An exposed β-strand poses a double chemical problem: its backbone needs hydrogen-bond partners in precise register, while its nonpolar side chains need cover from water. On this archaeal Roadblock/LAMTOR2 domain-containing protein, such a strand lies beside an acidic loop and arginine-bearing helices, so a binder must also accommodate charges of both signs. All structures and outcomes here are computed rather than measured, each effect coming from a comparison of predicted interfaces.

The target sequence is: MIEAALRTLTSTEEVQTVHFLEKDGFVIYAHGEEPVEEATTNMTRWQTLIETAEEKAMITLVMEHGYVILHPVGTRMLVVKCNRMANLGAIRTAIREVHWPA

The starting binder is a 124-residue nanobody, numbered sequentially along its chain: EVQLVESGGGLVQPGGSLRLSCAASGFTFSSYAMSWVRQAPGKGLEWIGRIRSDGSTGYNPSLKSLVTISRDNSKNTLYLQMNSLRAEDTATYYCAKILVEYEGGFPIEAIDYWGQGTTVTVSS

Predicted complex (target, then binder):
């Protein structure tokens, strides 16, 4: 179950939102408070950034108000927004260690 | 201190052209990939493209026919040429530095050090 697989991330205090999305922006899973329409619009725009990144890297956007981490999962995308107090290394490790259901 | 300063924005008529510049300092410009990103009023960030240290480029397919990214490593300057501008191209344009690293063998990219932006307004 996707919710259980993401519990480490969603239980982390510094994590504000977690979204798991299809390539076209359809929201498979959402945690936290963000308008779904805004999340969907931003995700379709971010998809091109991930697709042109070398070696399908996990991308961290360092923003004025926090961090946005983009992680490709096959044709899907995991997006984690967190505040500036977040331990990025720990969050990146938690993302890599997610056991994705087949 | 890493600094990125965009310039060249302004008011332009539909169908017009504009070249934006990004002056870079505080790092070895020639060693890093760079990116252009824009944000229309009330909208999210939209990635335009990147240029690698070797000059090779990758573009957002929806913008590829409108934009050209180039760099002059001798002047530590990144450029964005925009042509056939339309009202929907009205936005603040930012340049950003791309850091590519490996963490335990896993590739990561950090897009940090953003300029303050330069505003392009396309209006008749």
């Amino acid at each position: 179950m996707i919710e259980a697989a993401l519990r480490t991330l969603t239980s982390t205090e510094e994590v504000q939102t977690v979204h798991f999305l299809e390539k076209d922006g359809f929201v498979i899973y959402a945690h936290g408070e963000e308008p779904v329409e805004e999340a969907t619009t931003n995700m379709t725009r971010w998809q091109t950034l991930i697709e042109t990144a070398e070696e399908k890297a996990m991308i961290t956007l360092v923003m004025e108000h926090g961090y946005v981490i983009l992680h490709p999962v096959g044709t899907r995308m995991l997006v984690v927004k967190c505040n500036r107090m977040a331990n990025l290394g720990a969050i990146r490790t938690a993302i890599r260690e997610v056991h994705w259901p087949a | 201190e890493v600094q990125l300063v965009e310039s060249g924005g302004g008011l332009v008529q539909p169908g017009g052209s504009l070249r934006l510049s990004c002056a870079a300092s505080g790092f070895t410009f020639s060693s890093y990939a760079m990116s252009w990103v824009r944000q229309a009023p009330g909208k999210g960030l939209e990635w335009i493209g990147r240029i690698r240290s070797d000059g090779s480029t990758g573009y957002n397919p929806s913008l590829k026919s409108l934009v050209t990214i180039s760099r002059d490593n001798s002047k530590n300057t990144l450029y964005l040429q925009m042509n056939s501008l339309r009202a929907e191209d009205t936005a603040t344009y930012y340049c950003a530095k791309i850091l590519v690293e490996y963490e335990g063998g896993f590739p990561i990219e950090a897009i940090d050090y953003w300029g303050q932006g330069t505003t392009v307004t396309v209006s008749s």

Initially, binder Pro107, Glu109 and Ile111 in CDR3 pair their backbones with target Met58, Thr60 and Val62, while framework Trp47 rests on a neighbouring target helix. Each mutant is made from, and compared with, the best design so far, called the baseline.

The predicted result of E109Y/I111L is poorer binding. In the baseline, binder Glu109 touches target Ala57 and hydrogen-bonds to the Glu54 backbone, while binder Ile111 sits against target Leu49, Ile59 and Leu61. The mutant cannot be placed reliably, and neither mutation can be blamed alone.

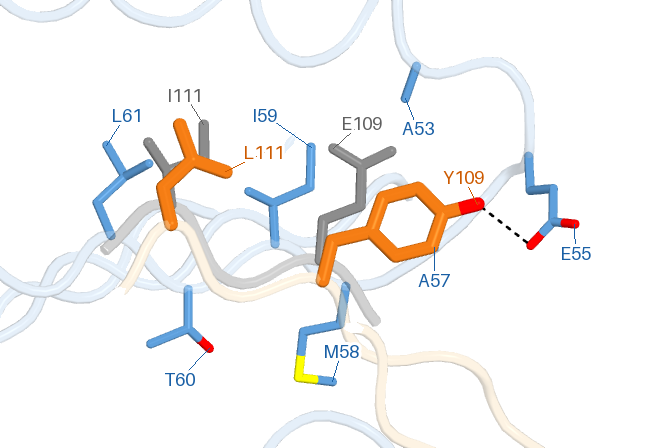
E109Y/I111L near target Ala57, Ile59 and Leu61, with old side chains gray, new ones orange and target residues blue. Dashes in these pictures mark polar contacts in a single prediction; the text counts only contacts that most of the models share.

Carrying R50N/E109N, the nanobody is predicted to bind more weakly than the baseline. Its CDR2 Arg50 only grazes target Leu49, Thr52 and Ala53 beforehand. Both mutations replace a charged side chain with a shorter, neutral one, but without a dependable pose the cause remains open.

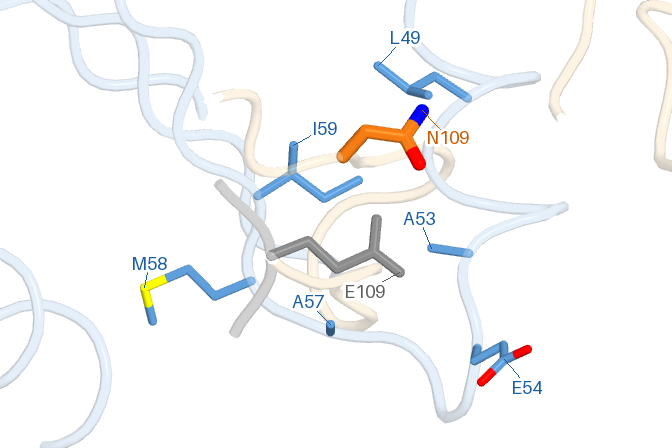
E109N, overlaid on the earlier pose, near target Glu54, Ala57 and Ile59.

Against the baseline, Y102K likely loses on predicted binding. Binder Tyr102 hydrogen-bonds to target Glu55. Lysine might seem a natural partner for that carboxylate, yet no convincing complex emerges, suggesting that opposite charge cannot replace the phenol's shape and bonding geometry.

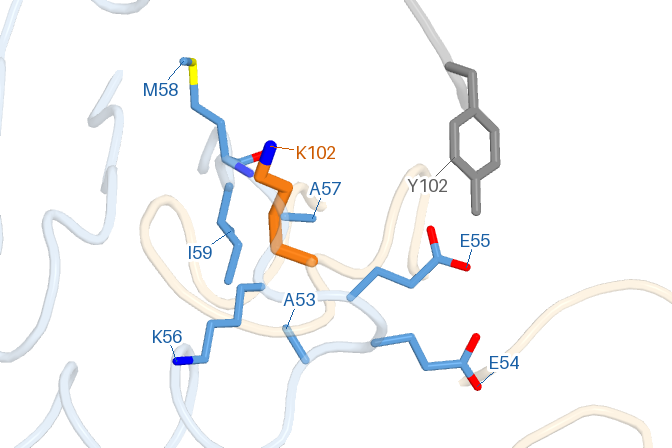
Y102K, overlaid on the earlier pose, near target Glu54, Glu55 and Lys56.

The computed binding outcome for I111F is a large gain, and this mutant becomes the baseline. Binder Phe111 keeps the backbone bonds to target Thr60 and Val62 and the packing against Ile59 and Leu61, but leaves Leu49 as the binder shifts. The broad ring may cover the strand's nonpolar face better, although its effect cannot be separated from the repositioning.

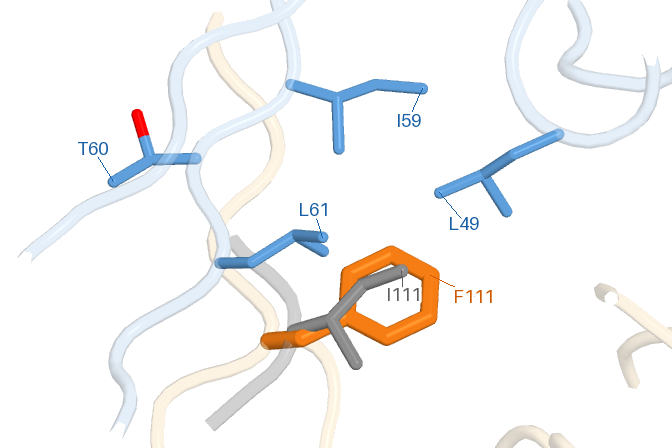
I111F beside target Leu49, Ile59, Thr60 and Leu61.

Predicted affinity after R52S stands below that of the baseline. Binder Arg52 in CDR2 forms a salt bridge with target Glu54, whereas the short serine finds no lasting partner. Binder Trp114 gains contact with target Met63, apparently too little to repay the lost charge pairing.

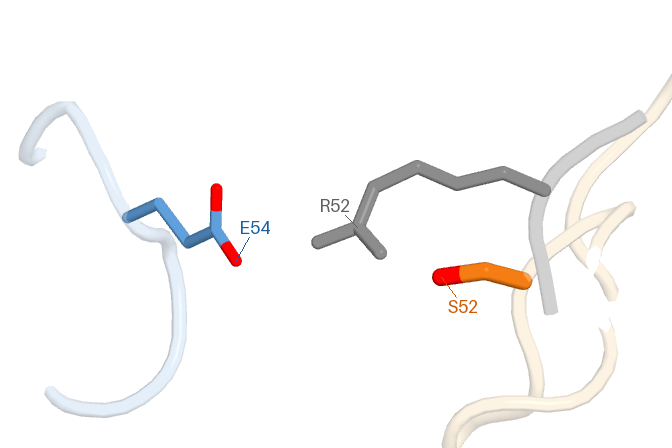
R52S opposite target Glu54.

For E109F, the prediction is much poorer binding. Binder Phe109 retains the strand pairing and contact with target Ala57 and adds Ile59, while binder Glu101 gains a salt bridge to target Arg92. However, binder Pro107 loses its backbone bond to target Met58, so the bulky ring may win its packing by disturbing the adjacent pairing.

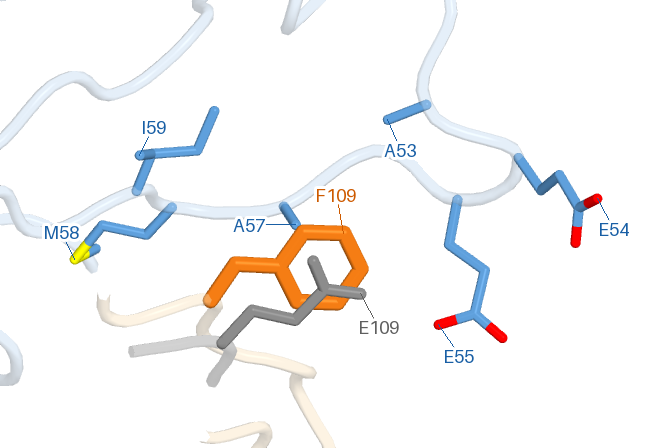
E109F near target Ala57, Met58 and Ile59.

With A110I, the nanobody is expected to bind more strongly, and the mutation is carried forward. Binder Ala110 scarcely reaches target Thr60, whereas isoleucine packs against it. A β-branched residue also suits an extended backbone, which may steady this segment of CDR3. Elsewhere, binder Pro61 and Glu103 gain packing against target Thr48 and Arg92, respectively.

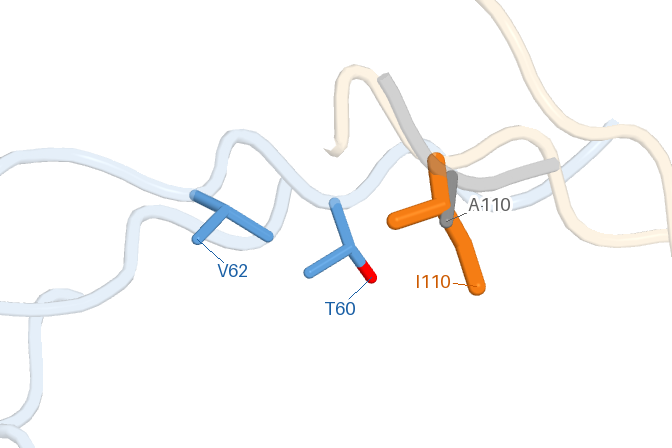
A110I beside target Thr60 and Val62.

Set against this baseline, E101G likely wins on modelled binding and is retained. Neither residue at this CDR3 position holds a persistent target contact. Binder Glu46 loses a salt bridge to target Arg45, and binder Ile108 parts from target Arg92, so the contacts do not explain the improvement.

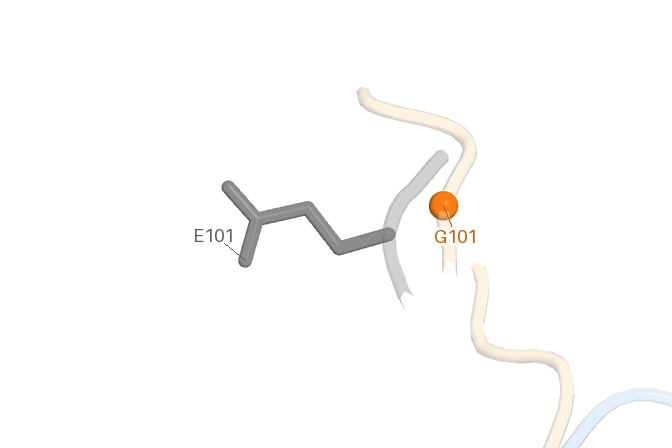
E101G, with no target residue close enough to be drawn.

The predicted outcome for E103G/E109L is a large loss of binding. Binder Glu103 forms salt bridges with target Arg92 and Arg96, whereas glycine offers only a backbone hydrogen bond to Arg96. Binder Leu109 preserves the strand pairing and contact with target Ala57. Lost charge complementarity is a plausible cause, though the leucine may contribute.

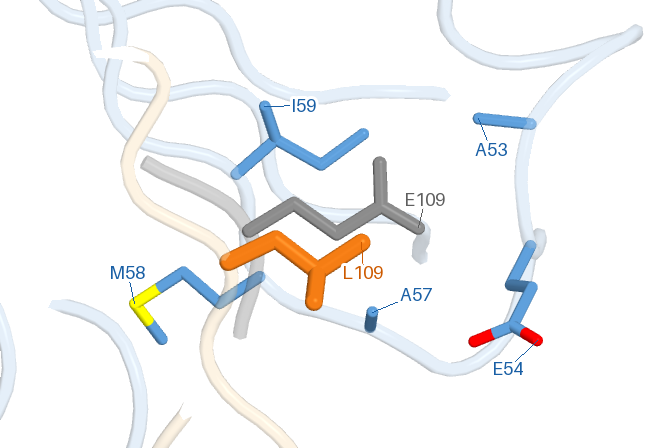
E109L near target Ala57, Met58 and Ile59.

Computed affinity after E109R/F111Y stands about level with that of the baseline, which stays in place. Binder Arg109 keeps the glutamate's contacts and adds a salt bridge to target Glu55. Binder Tyr111 covers target Leu49, Ile59 and Leu61, as Phe111 does by this stage. Both side chains seem tolerated, although opposing effects could be cancelling.

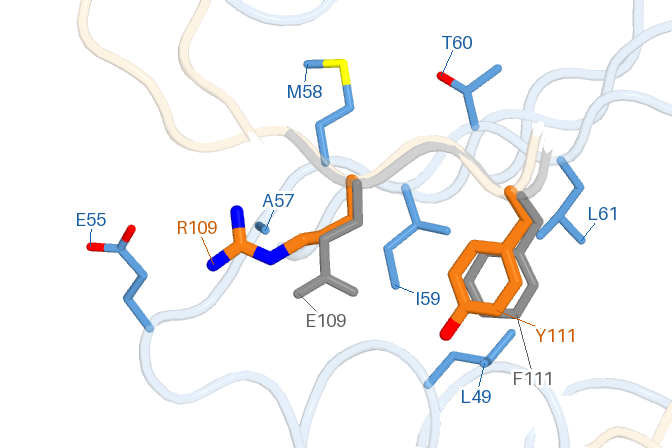
E109R/F111Y near target Leu49, Glu55, Ile59 and Leu61.

The prediction for F106Y/F111I is improved binding, and both mutations enter the baseline. Binder Tyr106 lies against target Arg96, as phenylalanine does, while the restored Ile111 keeps target Leu49 and Leu61 but gives up Ile59. Binder Arg50 now hydrogen-bonds to target Thr52 and the Leu49 backbone, binder Trp47 exchanges target Thr52 for Leu61, and binder Ile110 leaves target Thr60. Neither mutation is isolated here, but given the earlier gain from I111F, the preferred residue at 111 may depend on its surroundings.

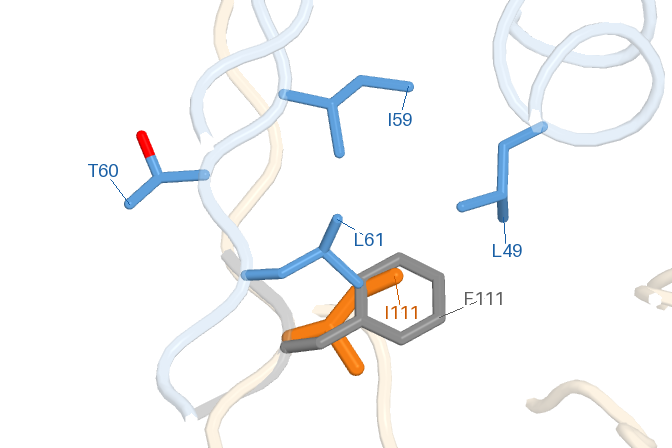
F111I beside target Leu49, Ile59, Thr60 and Leu61.

Bearing R50G/I111T, the nanobody is predicted to be a far weaker binder. Glycine removes the side chain that bonds to target Leu49 and Thr52, and threonine puts a hydroxyl where isoleucine meets target Leu49 and Leu61. Either could be costly, but the mutant's placement is too uncertain to tell.

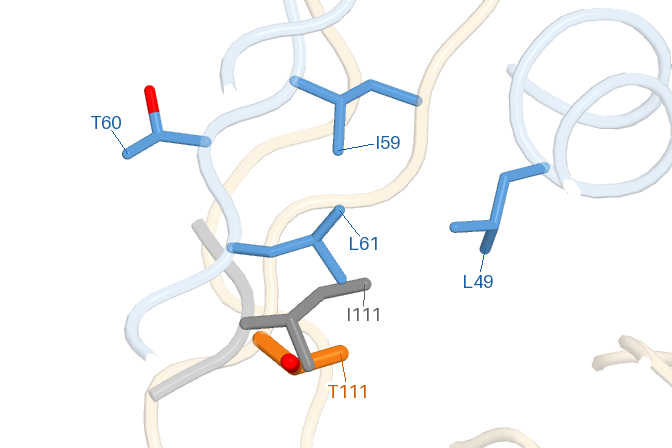
I111T, overlaid on the earlier pose, near target Leu49, Ile59 and Leu61.

Compared with the baseline, V100I/E109Y likely loses heavily on predicted binding. Binder position 100 has no stable target partner before or after, and Tyr109 keeps the glutamate's contacts. Nevertheless, the nanobody moves: its Trp47 leaves target Thr48 and Leu61, and its Arg50 loses the bond to target Leu49. New helix contacts from binder Leu45 and Glu46 apparently do not compensate.

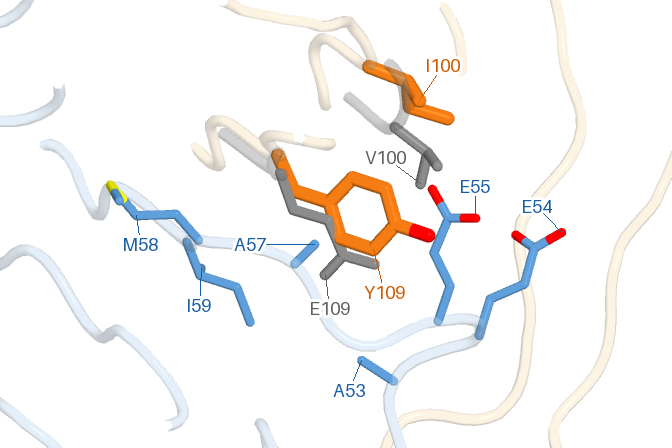
V100I/E109Y with target Glu55, Ala57 and Ile59.

The modelled binding outcome for E109F, on the present baseline, is a large loss. The ring adds contact with target Glu55 and preserves its own backbone bonds, but the binder reorients, pulling its Trp47 away from target Thr48, Leu49 and Leu61. Phenylalanine alone is thus unfavourable in two backgrounds, suggesting that a rigid ring here fits only at the expense of other contacts.

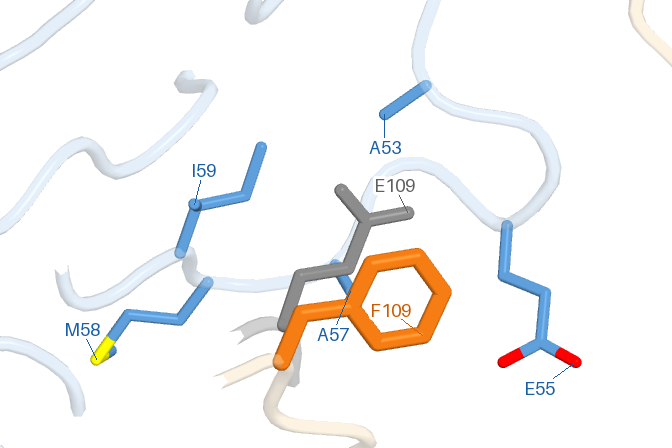
E109F near target Glu55, Ala57 and Ile59.

Expected affinity after P107V falls far below that of the baseline. Binder Pro107 nestles against target Glu55 and Ala57 and bonds to the Met58 backbone, whereas the mutant has no well-defined binding mode. Proline's constrained ring may shape CDR3 for strand pairing in a way that valine cannot.

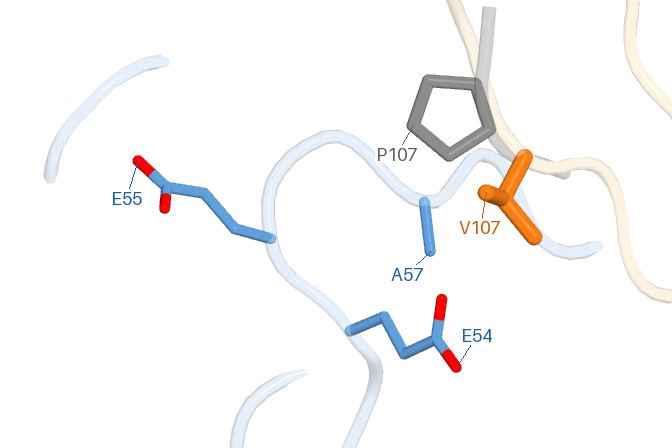
P107V, overlaid on the earlier pose, near target Glu54, Glu55 and Ala57.

For P107L/E109T, the computed result is much poorer binding. Binder Leu107 still touches target Glu55 and Ala57 but loses the Met58 backbone bond, consistent with a structural role for proline. Binder Thr109 keeps its backbone bonds but no longer packs against target Ala57 and Ile59. The pose also changes, stripping binder Trp47 of contacts, and each mutation's share is unresolved.

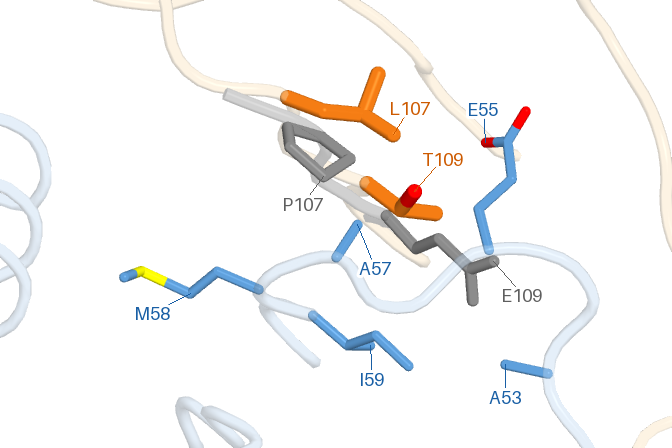
P107L/E109T near target Glu55, Ala57, Met58 and Ile59.

The best design overall carries E101G/F106Y/A110I, with position 111 back at isoleucine. It has a confidently modelled interface and is predicted to bind far better than the starting nanobody. Its sequence is: EVQLVESGGGLVQPGGSLRLSCAASGFTFSSYAMSWVRQAPGKGLEWIGRIRSDGSTGYNPSLKSLVTISRDNSKNTLYLQMNSLRAEDTATYYCAKILVGYEGGYPIEIIDYWGQGTTVTVSS

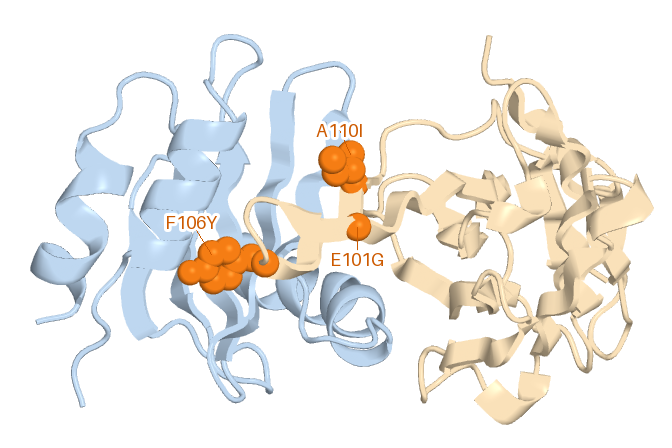
The final complex, with the target pale blue, the binder pale orange and side chains that differ from the start as orange spheres.

Against this target, the predictions favour a CDR3 whose positions 107, 109 and 111 pair with the backbone of target Met58, Thr60 and Val62. Binder position 107 is best served by proline. Position 109 appears to suit a long, flexible side chain with a charged tip, either glutamate or possibly arginine. Position 111 favours a substantial hydrophobic group, isoleucine or phenylalanine according to context, over the target patch around Leu61. Isoleucine at 110 and glycine at 101 each help, although neither holds a steady target contact in the final model.

Around this core, the favoured binder places Trp47 and Arg50 on the helix bearing target Leu49, Arg52 and Tyr102 against target Glu54 and Glu55, Glu103 by target Arg92 and Arg96, and an aromatic ring at 106 against the latter arginine. The predictions argue against replacing binder Pro107, shortening these polar partners, or installing an aromatic ring at 109, where added local packing can come at the cost of contacts elsewhere.